# Mutating an antibody against a KTSC domain-containing protein

The target was a small KTSC domain-containing protein, and the binder was an antibody Fv, the paired variable domains of a heavy chain (HC) and a light chain (LC).

Target sequence: MSADFNRTLCARTIGTKTDMQPYRNLSGKSGVAAFEIGDDFVKVLFRDNPRVYVYSTPPIAIAKIEQMKGLALVGRGLATFISRNSDVRAGFS

Starting antibody: VH: EVQLVQSGAEVKKPGASVKVSCKASGYNFADSTMYWVRQAPGQGLEWIGEIQIGIGQTNFNEKFKSRATLTVDTSTSTAYLELSSLRSEDTAVYYCARSGYDQYWGQGTLVTVSS VL: DIQMTQSPSSLSASVGDRVTITCKASQNIDDYLAWFQQKPGKAPKGLIYSASNLQSGVPSRFSGSGSGTDFTLTISSLQPEDFATYYCQQYNSRQITFGQGTKVEIK

Backbone model:
Amino acid sequence: MSADFNRTLCARTIGTKTDMQPYRNLSGKSGVAAFEIGDDFVKVLFRDNPRVYVYSTPPIAIAKIEQMKGLALVGRGLATFISRNSDVRAGFS
Amino acid sequence: EVQLVQSGAEVKKPGASVKVSCKASGYNFADSTMYWVRQAPGQGLEWIGEIQIGIGQTNFNEKFKSRATLTVDTSTSTAYLELSSLRSEDTAVYYCARSGYDQYWGQGTLVTVSS
Amino acid sequence: DIQMTQSPSSLSASVGDRVTITCKASQNIDDYLAWFQQKPGKAPKGLIYSASNLQSGVPSRFSGSGSGTDFTLTISSLQPEDFATYYCQQYNSRQITFGQGTKVEIK
């Protein structure tokens, strides 16, 4: 079952969803599994949760969305950034 | 095995608050998402809100946003729903549920609001 | 908010029948749809996530299909223990919503 769960997660990040890609998780401790970057958004898939969270401008400030794109691509600090920015947490969809 | 065990039934007067607990075991609580649903007698399911525990992100049904508070205690793996300014129409069974590819639900907590 | 409309509201069927329940979303939800079963006096139980993926321990007679706005839950051969109310839930949008439920009664 754990393998089926992990396989299903991989299929969702690679298969039927647009440009979702695996989060590198350089710390090894992040709950972020995958992300997708668009012109005005970052989509985030968390471990063990099939719901995709969308952070976009608007309502989130452009600068913060750009920071999130950078952190997603690097693979470190994305979850911490969301955790420390109440306007980002309040603005997801 | 995943288990969600909720606090016992409550009887409240209008205007009071209630705090329902949900103790989790059998999985990584700190990296999970918990959501809350209620069901009034003879009615369907109504989503109250969720908390993504790892990042402290909450999201509420707009109907409850001004009166509902979701908190957690990671040291005891326990989630809490607090609902304030209770009315008789808040009488319902309240459920916690863990989001996931396999969904798990608590046994429910009956909250009765009557004068 | 995305409204979820289930059909029928209730049905009666015999053991062994094929049962089909539909769920329609007021707007596109891709495949972000779950199905739940609730027996009287009990908490809901998850059946399907992402429109078509069976949860662990759910009998193979249950299946789900659909994407976009139209979704179907199918029980291929109804069993006595399948007497319950079934709910769909969308989790595509910030405001999570359930269908109104479909009560399945065994003749």

The site centred on a target loop running from Arg47 to Val52. Beside it lay the strand residues Phe46, Tyr53 and Tyr55, a helical patch at Ala79, Ile82 and Ser83, and the chain's end from Arg89 to Ser93.

Antibody residues are marked HC or LC and numbered sequentially along each chain, while unmarked residues belong to the target. All structures were predicted, and every effect came from comparing those predictions, with nothing measured.

## HC Asn59→His and LC Arg94→Lys

The model suggested that this pair lowered affinity relative to the starting design. HC His59 lay against Phe92 as the asparagine had. LC Lys94 kept the hydrogen bonds to Arg51 and Ala90 but lost both the bond and the packing with Phe92. Arginine's broad, flat tip may suit this spot better, though neither mutation was tested alone.

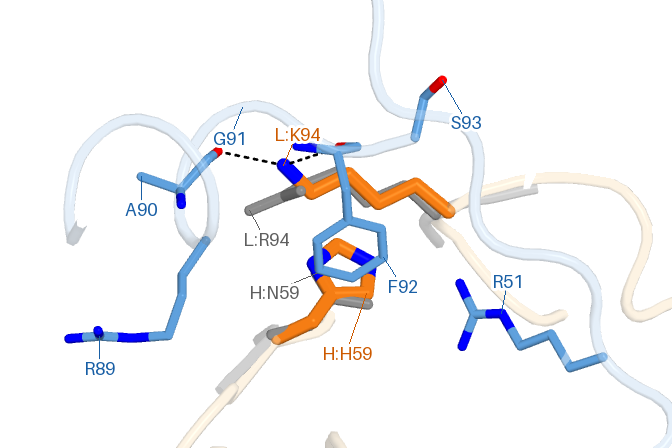
LC Arg94→Lys and HC Asn59→His near Arg51 and Arg89 to Ser93, with old side chains gray, new ones orange and target residues blue. Only one of the repeated predictions is pictured each time, with dashes for its possible hydrogen bonds; the description keeps to bonds found in a majority of the models.

## LC Tyr49→Arg

The LC Tyr49→Arg mutant was predicted to grip the target less tightly. Neither residue at this framework position made steady contact with the target. Elsewhere, the HC Gly56 backbone lost its hydrogen bond to Arg89 and some new packing appeared, which left the cause unclear.

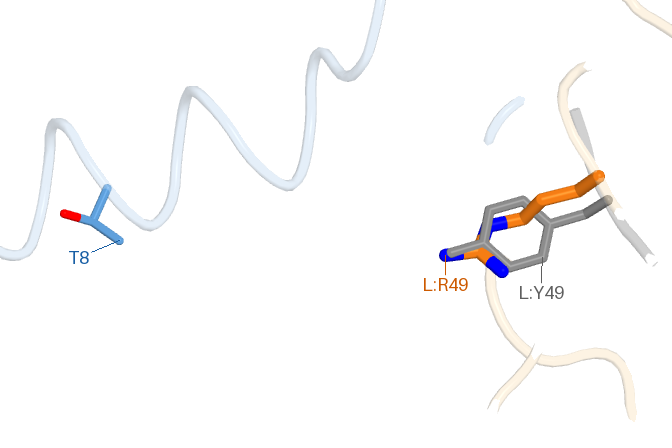
LC Tyr49→Arg, shown with the target's Thr8.

## HC Tyr101→Ile

HC Tyr101→Ile was predicted to reduce affinity compared with the best design so far. The tyrosine had rested on Asp48, Asn49 and Pro50. Isoleucine packed on Arg12, Thr13 and Asp48 instead, and formed a backbone-to-backbone hydrogen bond with Asp48. These gains apparently failed to repay the lost loop packing and a broken salt bridge between HC Asp31 and Arg47.

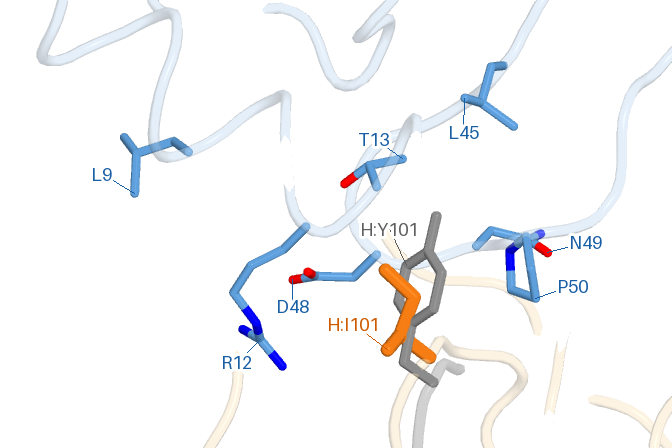
HC Tyr101→Ile beside Arg12, Thr13 and Asp48 to Pro50.

## HC Gly100→Ala

When HC Gly100→Ala was introduced, modelled binding declined sharply. The glycine had only grazed Asp48 and Pro50, and the alanine just brushed Asn49. Glycine allows backbone shapes that other residues resist, so even an added methyl group may have strained this loop.

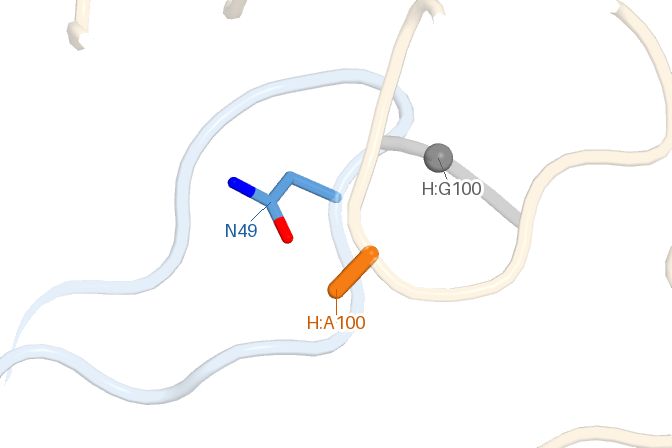
HC Gly100→Ala near Asn49, with the old binder overlaid on the new pose.

## LC Asn53→Lys

In simulations of the complex, LC Asn53→Lys bound about as favorably as the best design so far. Neither side chain touched the target consistently, so the added charge seemed to find no partner. The starting design remained in place.

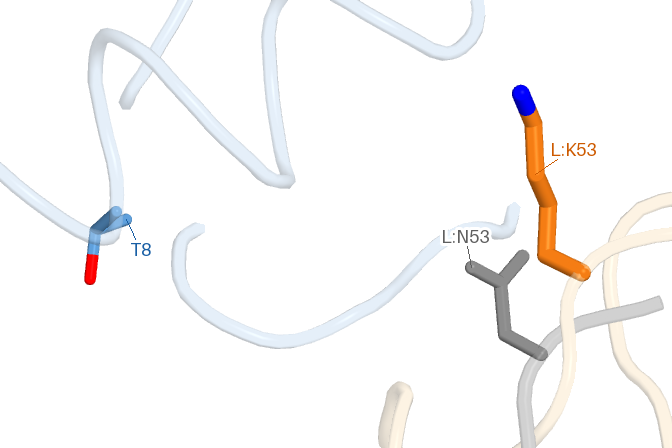
LC Asn53→Lys, shown with the target's Thr8.

## HC Gln52→Ile

HC Gln52→Ile appeared beneficial to predicted binding and became the best design so far. Glutamine had packed on Phe46, whereas isoleucine reached both Phe46 and Tyr53. A nonpolar side chain probably suited these two aromatic rings better than an amide did, enough to outweigh losing the HC Gly56 hydrogen bond to Arg89.

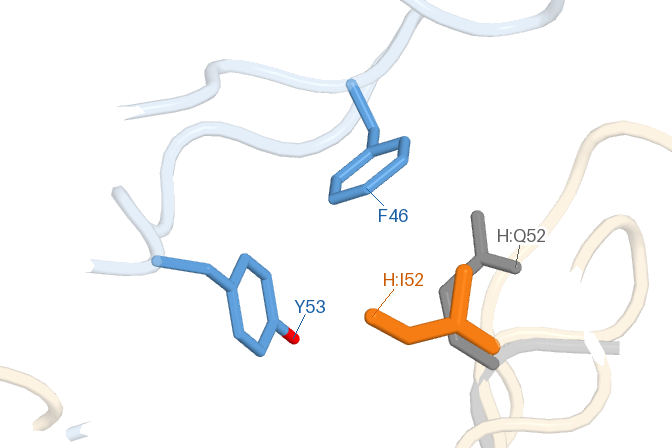
HC Gln52→Ile beside Phe46 and Tyr53.

## HC Ile55→Phe

The model suggested that HC Ile55→Phe left affinity far lower than before. Isoleucine had nestled among Phe46, Ala79, Ile82 and Ser83. The ring may have been too bulky for that hollow, but the mutant's placement on the target was too uncertain to read contacts from.

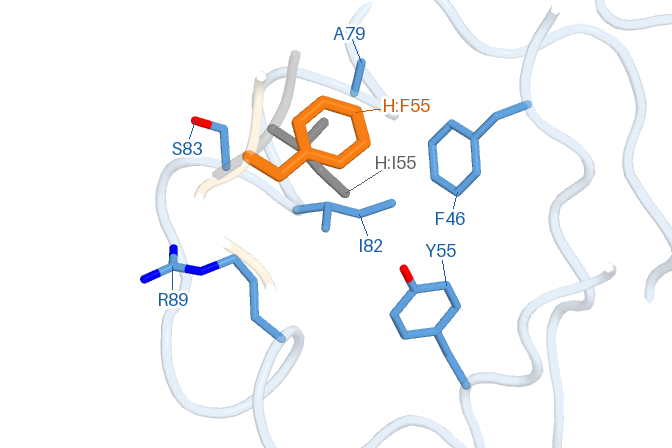
HC Ile55→Phe with Phe46, Ala79, Ile82 and Ser83.

## HC Tyr101→Ile and LC Ile96→Tyr

This double mutant was predicted to hold the target much more tightly, and both mutations were carried forward. LC Tyr96 packed on Arg51, as isoleucine had, and added a hydrogen bond to it, while HC Glu50 gave up its salt bridge to that arginine. HC Ile101 touched Thr13 and again bonded to the Asp48 backbone, this time keeping contact with Pro50.

Around them, HC Asp102 gained a salt bridge to Arg12, LC Tyr49 met Pro50, and the LC Tyr91 backbone bonded to Arg51. HC Tyr101→Ile had fared worse alone in the starting design, so its value may depend on its neighbours, but the two contributions could not be separated.

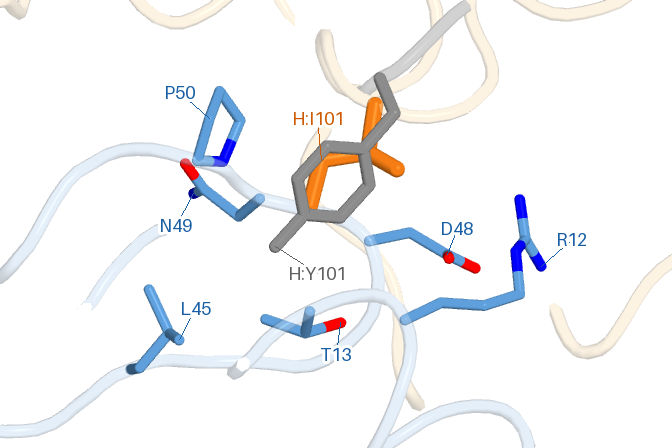
HC Tyr101→Ile in the double mutant, beside Arg12, Thr13, Asp48 and Pro50.

## HC Tyr35→Met

HC Tyr35→Met was predicted to enhance affinity and became the new best design so far. The contacts did not explain why. Neither residue held steady contact with the target, and the mutant lost both a salt bridge from LC Asp31 to Lys17 and the packing of LC Tyr32 on Val52.

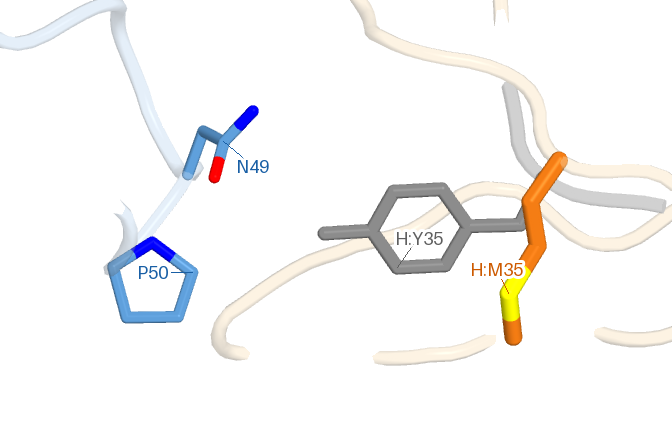
HC Tyr35→Met, shown with Asn49 and Pro50.

## HC Gly56→Asn and LC Tyr32→Trp

With these two mutations added, computed binding fell steeply. Both old residues had met the target only lightly. HC Asn56 now made a backbone hydrogen bond to Arg89 and LC Trp32 packed on Val52, but HC Ile101 lost its packing on Asp48 and Pro50. Either larger residue might have shifted the antibody away from the central loop.

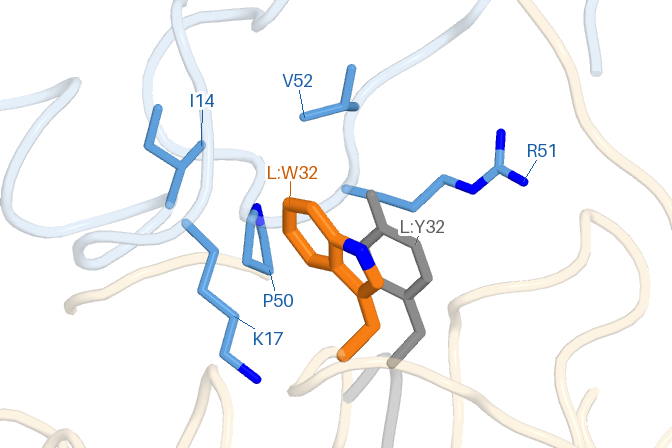
LC Tyr32→Trp near Lys17, Pro50, Arg51 and Val52.

## HC Ile55→Phe and LC Asn92→Asp

In simulations, this mutant bound far less favorably than the best design so far. LC Asp92 kept the asparagine's backbone hydrogen bond to Arg51. HC Phe55 touched Phe46 and Ala79 but missed Ile82 and Ser83, which isoleucine had reached. Given its earlier result alone, the phenylalanine was the likelier cause.

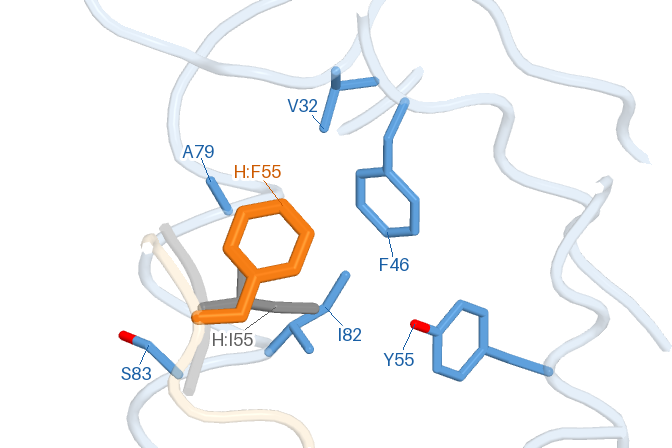
HC Ile55→Phe in the double mutant, with Phe46, Ala79, Ile82 and Ser83.

## HC Ser99→Thr and LC Tyr49→Thr

This pair appeared detrimental to modelled binding. HC Thr99, like the serine, only skimmed the target near Asp48. LC Thr49 lost the tyrosine's contact with Pro50, and HC Ile101 slipped off Thr13 and Pro50. Leaving the proline less covered plausibly mattered, although either mutation could have contributed.

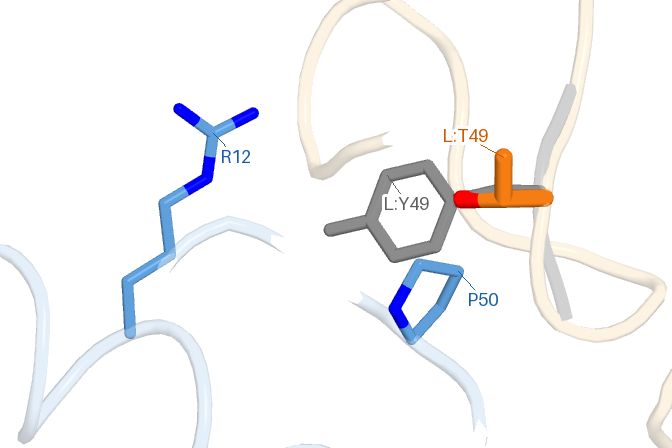
LC Tyr49→Thr near Arg12 and Pro50.

## LC Tyr96→Phe

The model suggested that LC Tyr96→Phe left affinity about where it was, so tyrosine stayed. Phenylalanine still packed on Arg51 but had no hydroxyl to bond with it. That hydrogen bond looked dispensable, though a regained salt bridge from LC Asp31 to Lys17 may have helped compensate.

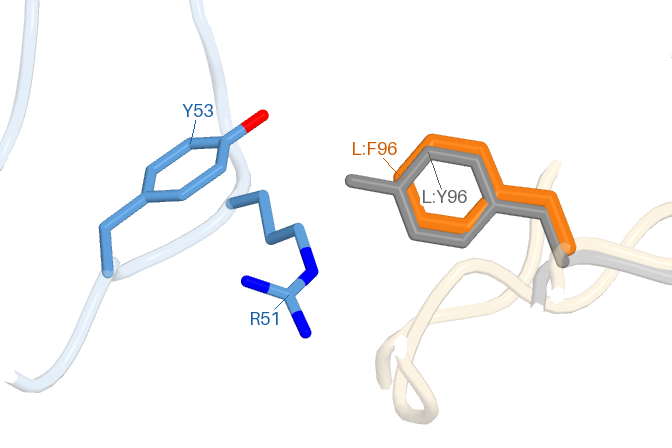
LC Tyr96→Phe beside Arg51 and Tyr53.

## LC Leu54→Ile

The LC Leu54→Ile form was expected to grip the target about as tightly as before. This swap between similar side chains lay away from the interface and changed no contacts. It was not kept.

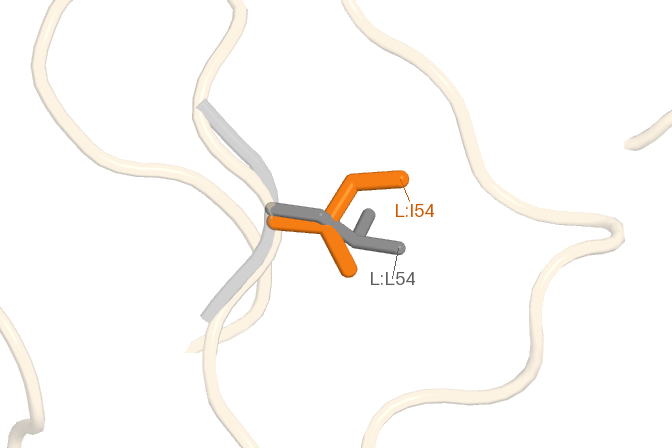
LC Leu54→Ile, with no target residue close enough to draw.

## HC Ile52→Leu and LC Asn92→Asp

These mutations together were predicted to preserve affinity, and the best design so far stood. HC Leu52 covered Phe46 and Tyr53 as isoleucine had. LC Asp92 retained the hydrogen bond to Arg51, which ran through the backbone and so probably depended little on the side chain.

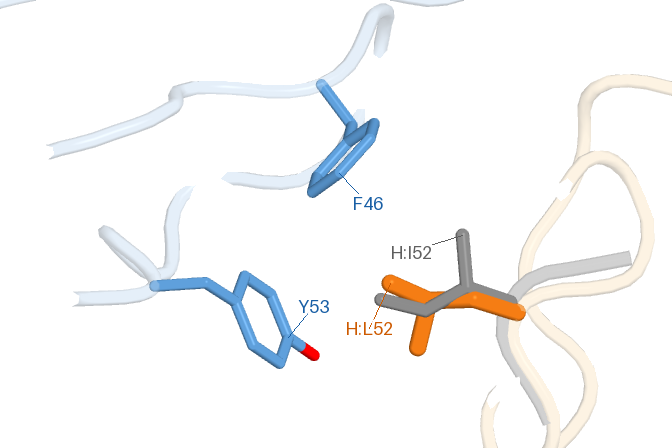
HC Ile52→Leu beside Phe46 and Tyr53.

## LC Tyr96→Thr

When LC Tyr96→Thr was introduced, predicted binding dropped sharply. Threonine hydrogen-bonded to Arg51 but no longer packed on it, and LC Asn92 lost its own bond to that residue. The return of the HC Glu50 salt bridge did not make up for this. Set beside the phenylalanine result, this suggested that a ring against the arginine mattered more than a hydroxyl.

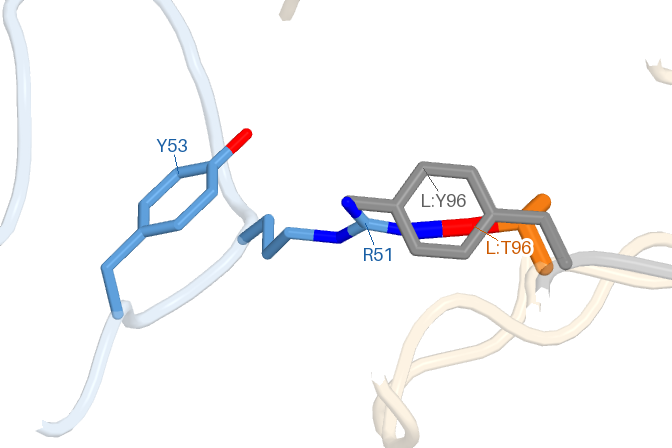
LC Tyr96→Thr beside Arg51 and Tyr53.

## The final design and what the target favors

The best design overall carried HC Tyr35→Met, HC Gln52→Ile, HC Tyr101→Ile and LC Ile96→Tyr. Its interface was confidently modelled, and it was predicted to bind far better than the starting antibody.

Final antibody: VH: EVQLVQSGAEVKKPGASVKVSCKASGYNFADSTMMWVRQAPGQGLEWIGEIIIGIGQTNFNEKFKSRATLTVDTSTSTAYLELSSLRSEDTAVYYCARSGIDQYWGQGTLVTVSS VL: DIQMTQSPSSLSASVGDRVTITCKASQNIDDYLAWFQQKPGKAPKGLIYSASNLQSGVPSRFSGSGSGTDFTLTISSLQPEDFATYYCQQYNSRQYTFGQGTKVEIK

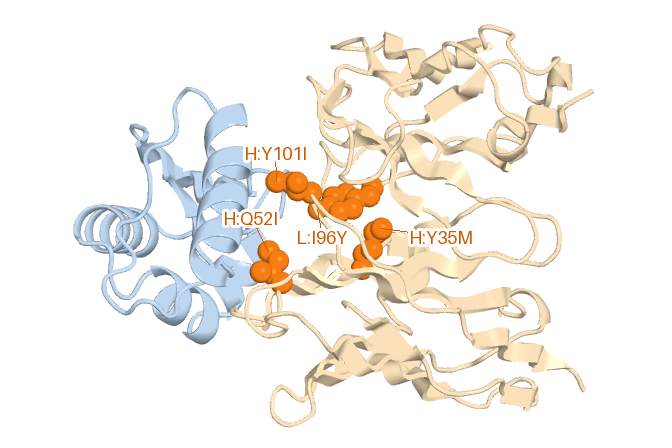
The final complex, with the target pale blue, the antibody pale orange and the mutated side chains as orange spheres.

The predictions favored branched, nonpolar side chains on the target's hydrophobic patch: isoleucine or leucine at HC 52 against Phe46 and Tyr53, and isoleucine at HC 55 between Phe46 and the helix. At Arg51 they favored an aromatic ring at LC 96, supported by backbone hydrogen bonds from LC Tyr91 and LC Asn92.

Pro50 was best covered by LC Tyr49 and HC Ile101, the latter succeeding only in a design that also had a ring at LC 96. HC Arg98 and HC Asp102 supplied matching charges for Asp48 and Arg12, and LC Arg94 held the target's chain end at Ala90 to Ser93. Methionine was preferred at HC 35 for reasons that remained unclear.

The clearest things to avoid were phenylalanine at HC 55, alanine in place of HC Gly100, and a small polar residue such as threonine at LC 96. Both mutants that replaced LC Tyr49 also fared worse, as did enlarging HC Gly56 and LC Tyr32 together.